Interviewer: What surface does this nanobody cover?

Designer: A mostly helical patch on carbon monoxide dehydrogenase subunit G from Streptomycetaceae, mixing hydrophobic, polar and charged side chains. The structures and binding effects here are a model's plausible guesses, not measurements.

Interviewer: The target sequence is: MAITVVRSFRVATPAPTVASYLEDFSNTEQWDPGTVRCRRLDPGPLAVGARWENTSRFRGRQATLDYRLVTREPHRLVFHGVNRTVSATDDIAIRPHGDGSLVTYRATLTFKGLLRFAEPILRRSFEDLADAVQVRLRHVLDALPPAPPDPPS

The starting binder is: EVQLVESGGGVVQPGGSLRLSCAASGFTFSYFSMSWVRQAPGKGPEWVSWIKDNGGRTFYADSVKGRFTISRDNSKNTLYLQMNSLRPEDTALYYCARDFGAYPGRYTDYSSQGTLVTVSS

Backbone model:
């Protein structure tokens, strides 16, 4: 069973700045109300194959997924997360729009086993989470500082 | 419009204490991590402390560990820094800043004015 939600919204921040912020999946701790912790697992600069351990809360339960950056393109980021019972895909399009950006966030959760019979309840909860994420993510992205020189790590 | 207003600075003797406050308005305070940063005369900015948006995680510079405590009250949109066992080298202009990253220093907004702390005998 798979549940997909899509949200599109405009932000005032230019697309390169938005993409640079979103490619660091650790930042989900700042903009995803469902994320308890998102820790980078591998050393070095962000590239395809970068990994995070993401612990999220959904309907009062915590789940930990092994996330990877799968696609890194000028206008698209794709992350894929897995554990034994759930897989997740976060497919983010970031296109220039005026002086800012148009962000389209497609999130897919795939559940295994008996959870497939709870789809209407899980879909409702996932839609509610997506609404909360959009509100917070838009607010955070709109507030980003101009694209500064990379700071020392 | 975004405002961060610091208060609580002043002159104190070595070994003394001060509590700084930072009142936030014009943005959703609970969505952001926050930092304290200081700048001593003739030196560049030095990160002091950081607190997560929900208060659940904190970090301190080694120079202040055990002496300074960061806290926040999201119901009052206020950030705090309790400074104990103050030393002359803590003399600086102290600012609060919004933080957009999972860890301190990467995406910090330094637009606040600051409050002066002077530690002298």

Numbering is sequential along each chain, not an antibody scheme. What happens with binder edits D53→R and R57→Y?

Designer: D53 makes a salt bridge with target R136, and R57 makes one with target E29 while lying near the like-charged R37. Predicted affinity falls sharply. The variant has no reliable pose, plausibly because both bridges go and a positive charge now faces R136.

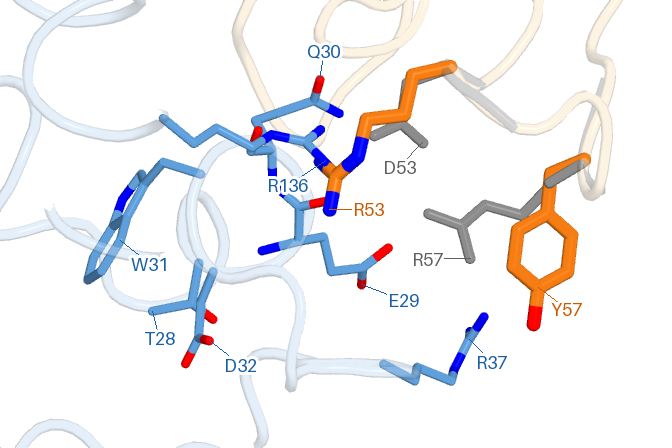
D53→R and R57→Y overlaid on the baseline pose, with old side chains gray, new ones orange, and target residues, including E29, R37 and R136, blue. Throughout, dashed lines are the polar contacts of just the one model drawn; the text counts only contacts that most of the models share.

Interviewer: And R98→I, R106→I and Y107→W?

Designer: R98 grazes target A143, R106 has no lasting contact, and Y107 rests against target Y21. This variant comes out far behind in the prediction, with its placement uncertain. Tryptophan may crowd Y21, or the arginines may support the binder's loop.

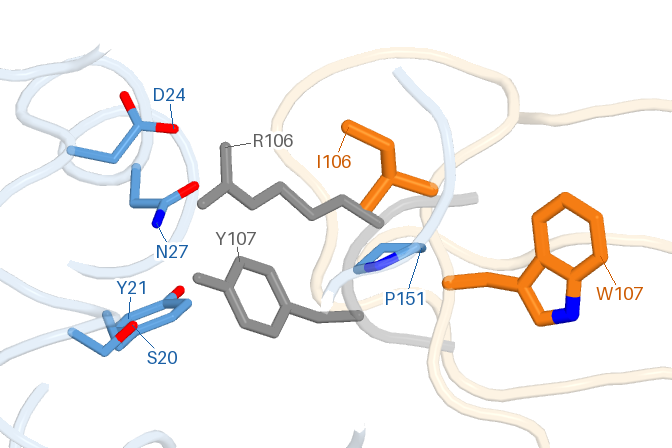
Y107→W and R106→I overlaid on the baseline pose near target S20, Y21 and D24.

Interviewer: What about G101→V?

Designer: The glycine brushes target N27 and Q30. The predicted loss is large, and no dependable pose emerges. This spot may need glycine's small size or backbone flexibility.

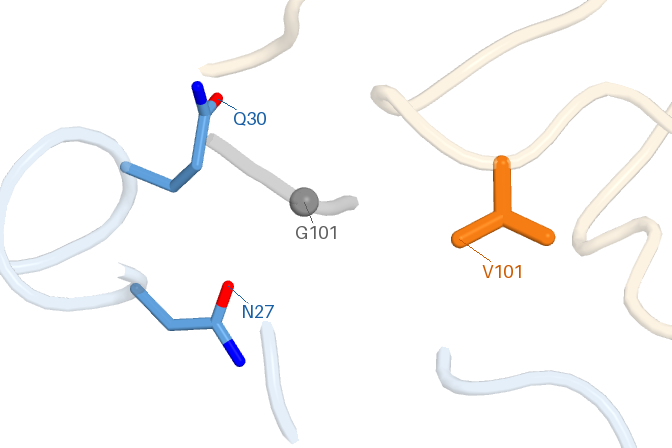
G101→V overlaid on the baseline pose beside target N27 and Q30.

Interviewer: How does F32→R fare?

Designer: F32 lies against target H139, V140 and A143. The variant is predicted to bind worse. Its pose is unresolved, but a charge probably suits this largely nonpolar patch poorly.

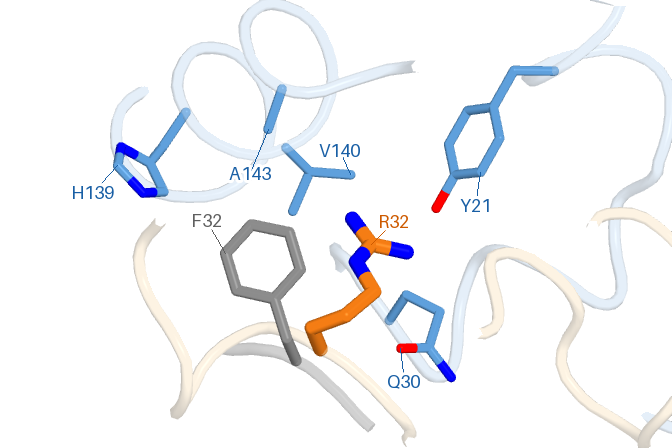
F32→R near target H139, V140 and A143.

Interviewer: And D53→L?

Designer: That removes the salt bridge to target R136, and predicted affinity is about unchanged. Leucine leans on target Q30. Binder K52 hydrogen-bonds to the target backbone at V36 instead of E29, and binder R57 and A102 settle against target R37 and E29, respectively. Binder Y31 loses its backbone hydrogen bond to R136. These trades seem to cancel, and the starting design remains the baseline.

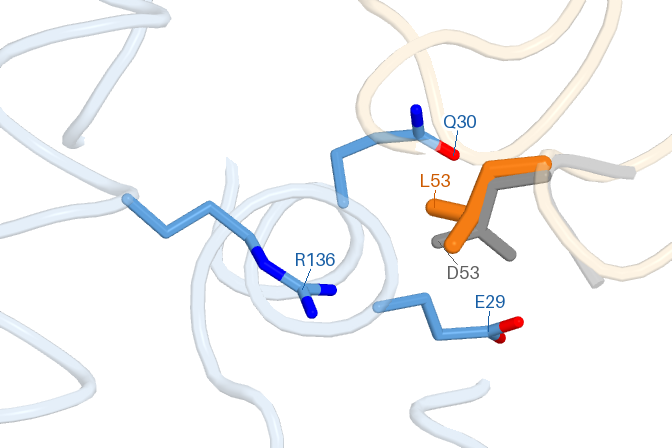
D53→L among target E29, Q30 and R136.

Interviewer: What does D99→N do?

Designer: D99 only skims target Q30. Predicted affinity is much lower, with no trustworthy pose. The contacts don't explain this; perhaps the charge helps shape the binder's loop.

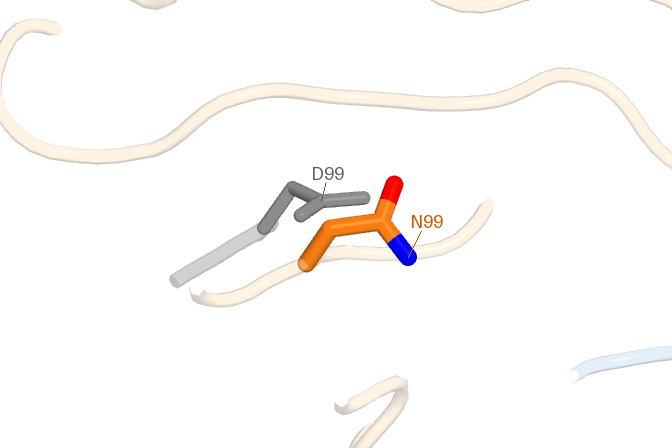
D99→N, with no target residue close enough to draw.

Interviewer: What about T58→I with D109→T?

Designer: Neither original residue holds a steady contact with the target. The pair comes out ahead in the prediction and becomes the baseline. T109 meets target P145, I58 still has no stable contact, and binder A102 loses its backbone hydrogen bond to target N27. Threonine may suit a proline neighbour better than a carboxylate does, but neither edit can be credited alone.

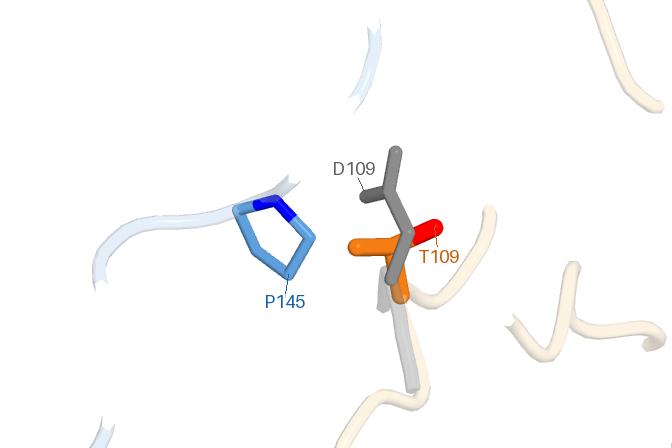
D109→T beside target P145.

Interviewer: And R57→E?

Designer: R57 bridges to target E29 and lies against target R37 despite their shared charge. The variant is predicted to bind far worse and cannot be placed reliably. Losing the E29 bridge, and adding repulsion there, probably outweighs any attraction to R37.

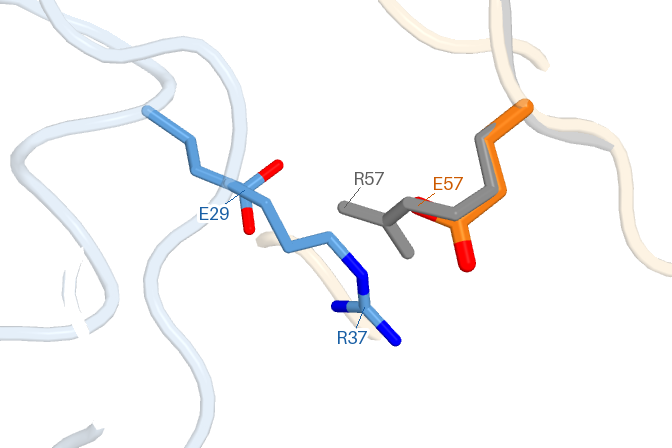
R57→E overlaid on the baseline pose near target E29 and R37.

Interviewer: How about Y31→Q?

Designer: Y31 rests on target R136 and H139, with a backbone hydrogen bond to R136. Predicted affinity falls steeply, leaving no clear pose. Glutamine probably cannot replace the ring's broad packing surface.

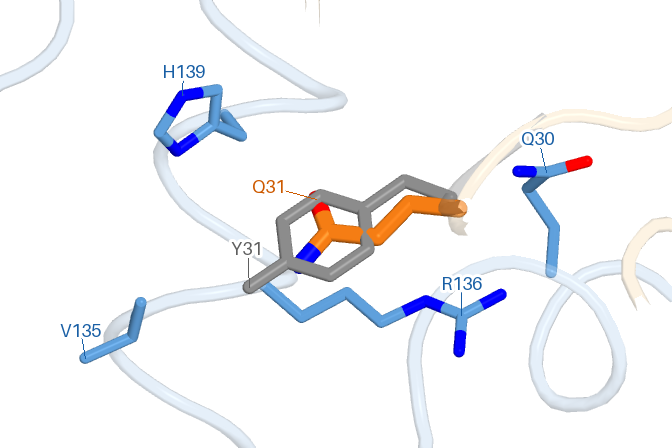
Y31→Q overlaid on the baseline pose near target V135, R136 and H139.

Interviewer: What does D53→L do on this baseline?

Designer: D53 still pairs with target R136, and the prediction is again about level, so the edit is not kept. Leucine contacts target Q30, binder K52 gains a hydrogen bond to the backbone of target V36, and binder Y31 loses its backbone bond to R136. The salt bridge appears replaceable.

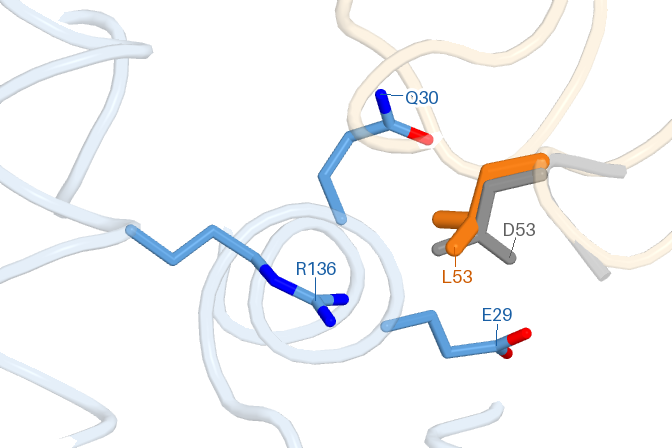
D53→L beside target E29, Q30 and R136.

Interviewer: And T28→I, Y31→F and F100→V together?

Designer: T28 grazes target H139, and Y31 sits on target R136 and H139. F100 covers target Y21, V140, A143, L144 and P145, with a backbone hydrogen bond to Y21. Predicted affinity rises, making this the baseline.

I28 now rests on H139, while F31 keeps the tyrosine's contacts and adds target V135. V100 retains only Y21 and V140, including the backbone bond. Binder A102 regains its bond to target N27, and binder T109 reaches A143. More hydrophobic coverage of the helix may help, as may a less crowded loop, but the contributions aren't separable.

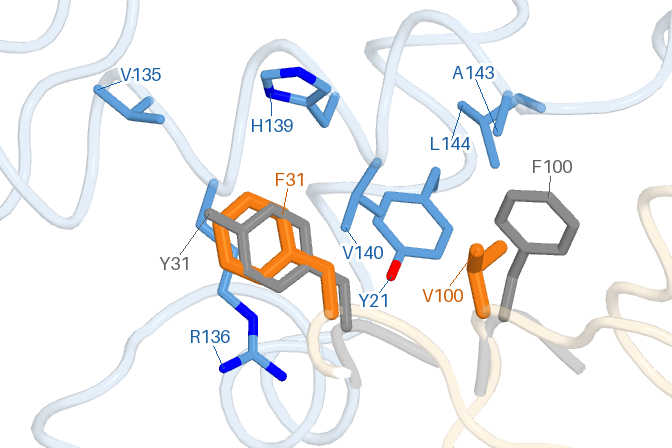
F100→V and Y31→F near target Y21, V135, R136, H139 and V140.

Interviewer: What about R98→I, V100→Y and Y107→V?

Designer: R98 hardly reaches target A143, V100 contacts target Y21 and V140, and Y107 also touches Y21. The result is a large predicted loss, without a settled pose. Rearranging bulk around Y21 may spoil the fit, though R98→I, shared with an earlier losing variant, could also be responsible.

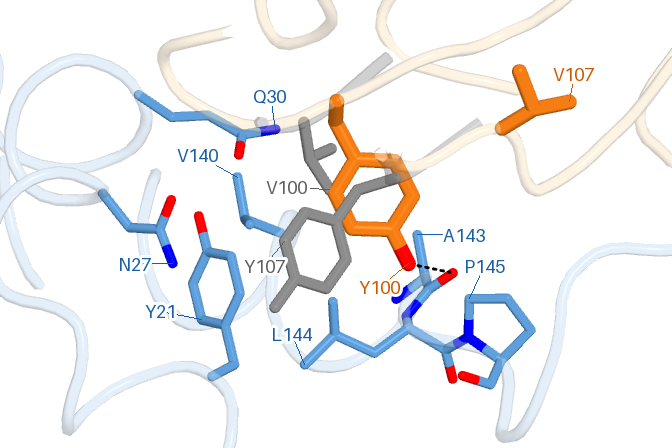
V100→Y and Y107→V near target Y21, V140 and A143.

Interviewer: And F31→V with R57→Q?

Designer: F31 spans target V135, R136 and H139, while R57 engages target E29 and R37. The variant comes out far behind in the prediction. Its contacts are uncertain, but it gives up both a ring and a charge that earlier single edits suggest matter.

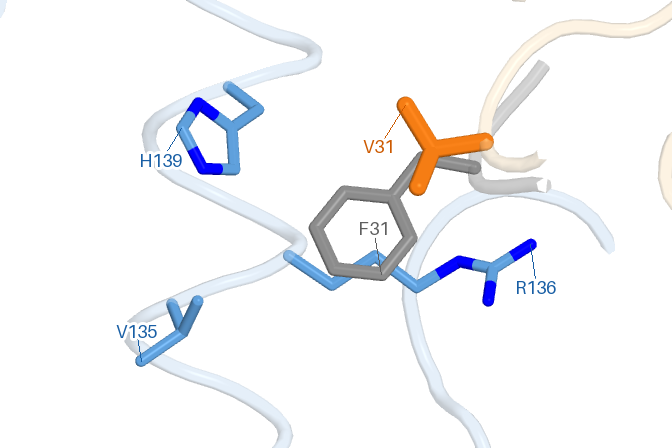
F31→V beside target V135, R136 and H139.

Interviewer: How does D53→H fare?

Designer: It replaces the aspartate bridging to target R136. Predicted affinity is higher, and the edit joins the baseline. Histidine lies against target Q30 and hydrogen-bonds to both R136 and the backbone of target E29. Binder F31 and S33 gain backbone bonds to Q30, and binder K52 swaps its bond to E29's backbone for a salt bridge. Histidine seems to combine leucine's packing with polar bonds that leucine cannot make.

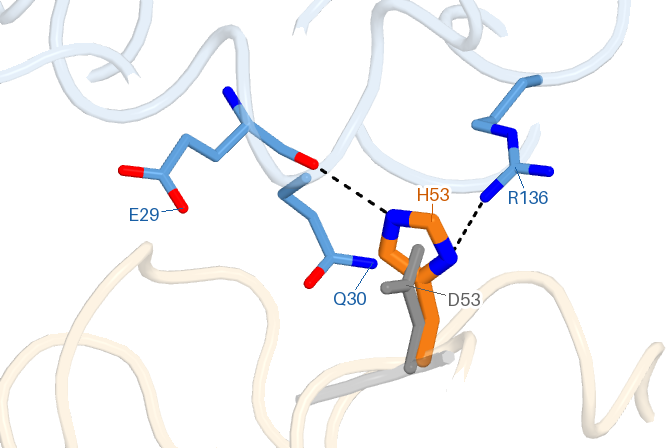
D53→H among target E29, Q30 and R136.

Interviewer: What happens with R57→L?

Designer: R57 still pairs with target E29 and leans on target R37. Predicted affinity falls a long way. Leucine scarcely reaches E29, and binder F31 and S33 lose their backbone bonds to target Q30, although binder G101 gains one. The salt bridge again seems worth the like-charged neighbour.

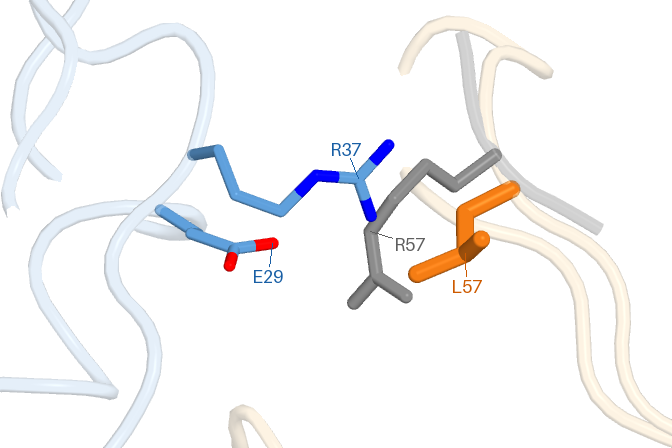
R57→L near target E29 and R37.

Interviewer: And the reversions I58→T, V100→F and T109→D?

Designer: I58 has no regular target partner, V100 contacts target Y21 and V140, and T109 touches target A143. This variant is predicted to bind much worse. F100 recovers target A143, L144 and P145, binder R106 meets target P148, and binder Y107 hydrogen-bonds to target S20. However, T58 and D109 make no lasting contact, and binder R57 stops resting on target R37. The added contacts don't explain the loss; restoring a charge near a hydrophobic patch might contribute.

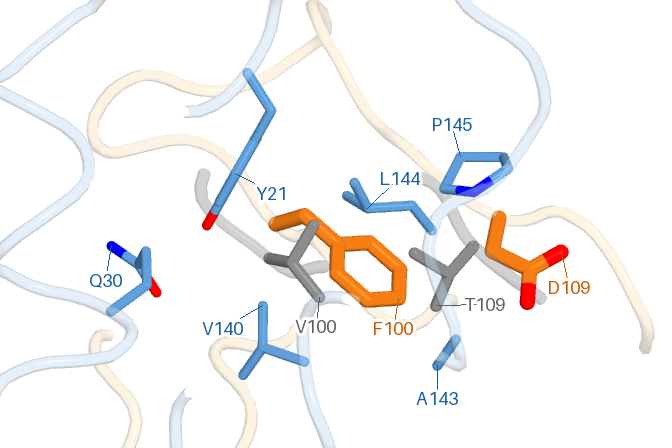
V100→F and T109→D near target Y21, V140, A143 and P145.

Interviewer: What about F32→L?

Designer: F32 sits against target V140 and A143. Predicted affinity holds roughly steady, so the baseline keeps phenylalanine. Leucine preserves both contacts, binder Y107 reaches target L144, and binder T109 hydrogen-bonds to A143's backbone. Binder F31 and S33 lose backbone bonds to target Q30, and binder K52 loses its bond to target V36. Given the arginine result, hydrophobic character probably matters more here than a ring.

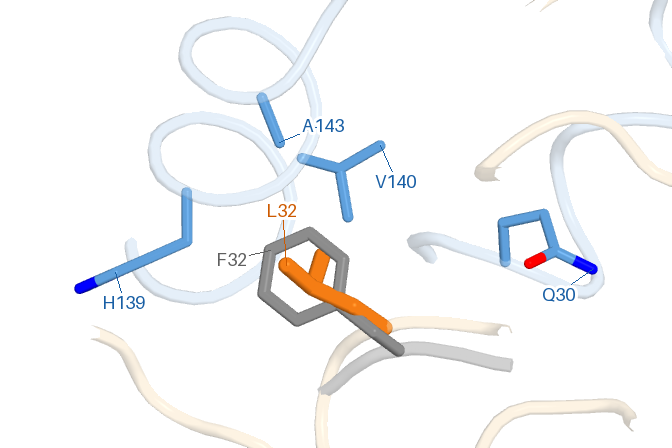
F32→L near target Q30, V140 and A143.

Interviewer: Which design is best overall?

Designer: The one carrying T28→I, Y31→F, D53→H, T58→I, F100→V and D109→T. It is predicted to bind far better than the start, with a confidently modelled interface.

Its sequence is: EVQLVESGGGVVQPGGSLRLSCAASGFIFSFFSMSWVRQAPGKGPEWVSWIKHNGGRIFYADSVKGRFTISRDNSKNTLYLQMNSLRPEDTALYYCARDVGAYPGRYTTYSSQGTLVTVSS

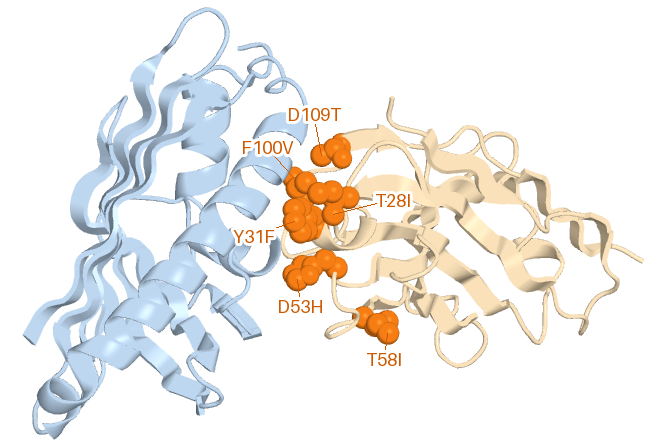
The whole final complex, with the target pale blue, the binder pale orange and side chains differing from the start as orange spheres.

Interviewer: So what does this target want from a binder?

Designer: The predictions favor hydrophobic cover along the target helix from V135 to A143, with an aromatic ring at binder position 31 and phenylalanine or leucine at 32. Binder I28 and T109 extend that cover, while binder V100 and Y107 meet target Y21, though these positions change only in groups.

Around target E29 and Q30, the predictions favor arginine at binder position 57 for its salt bridge and histidine at 53 for packing plus hydrogen bonds, alongside binder S33 and K52. They argue against removing the positive charge at binder position 57, adding one at 32, or dropping the ring at 31. They also favor keeping binder D99 and G101, however little those touch the target.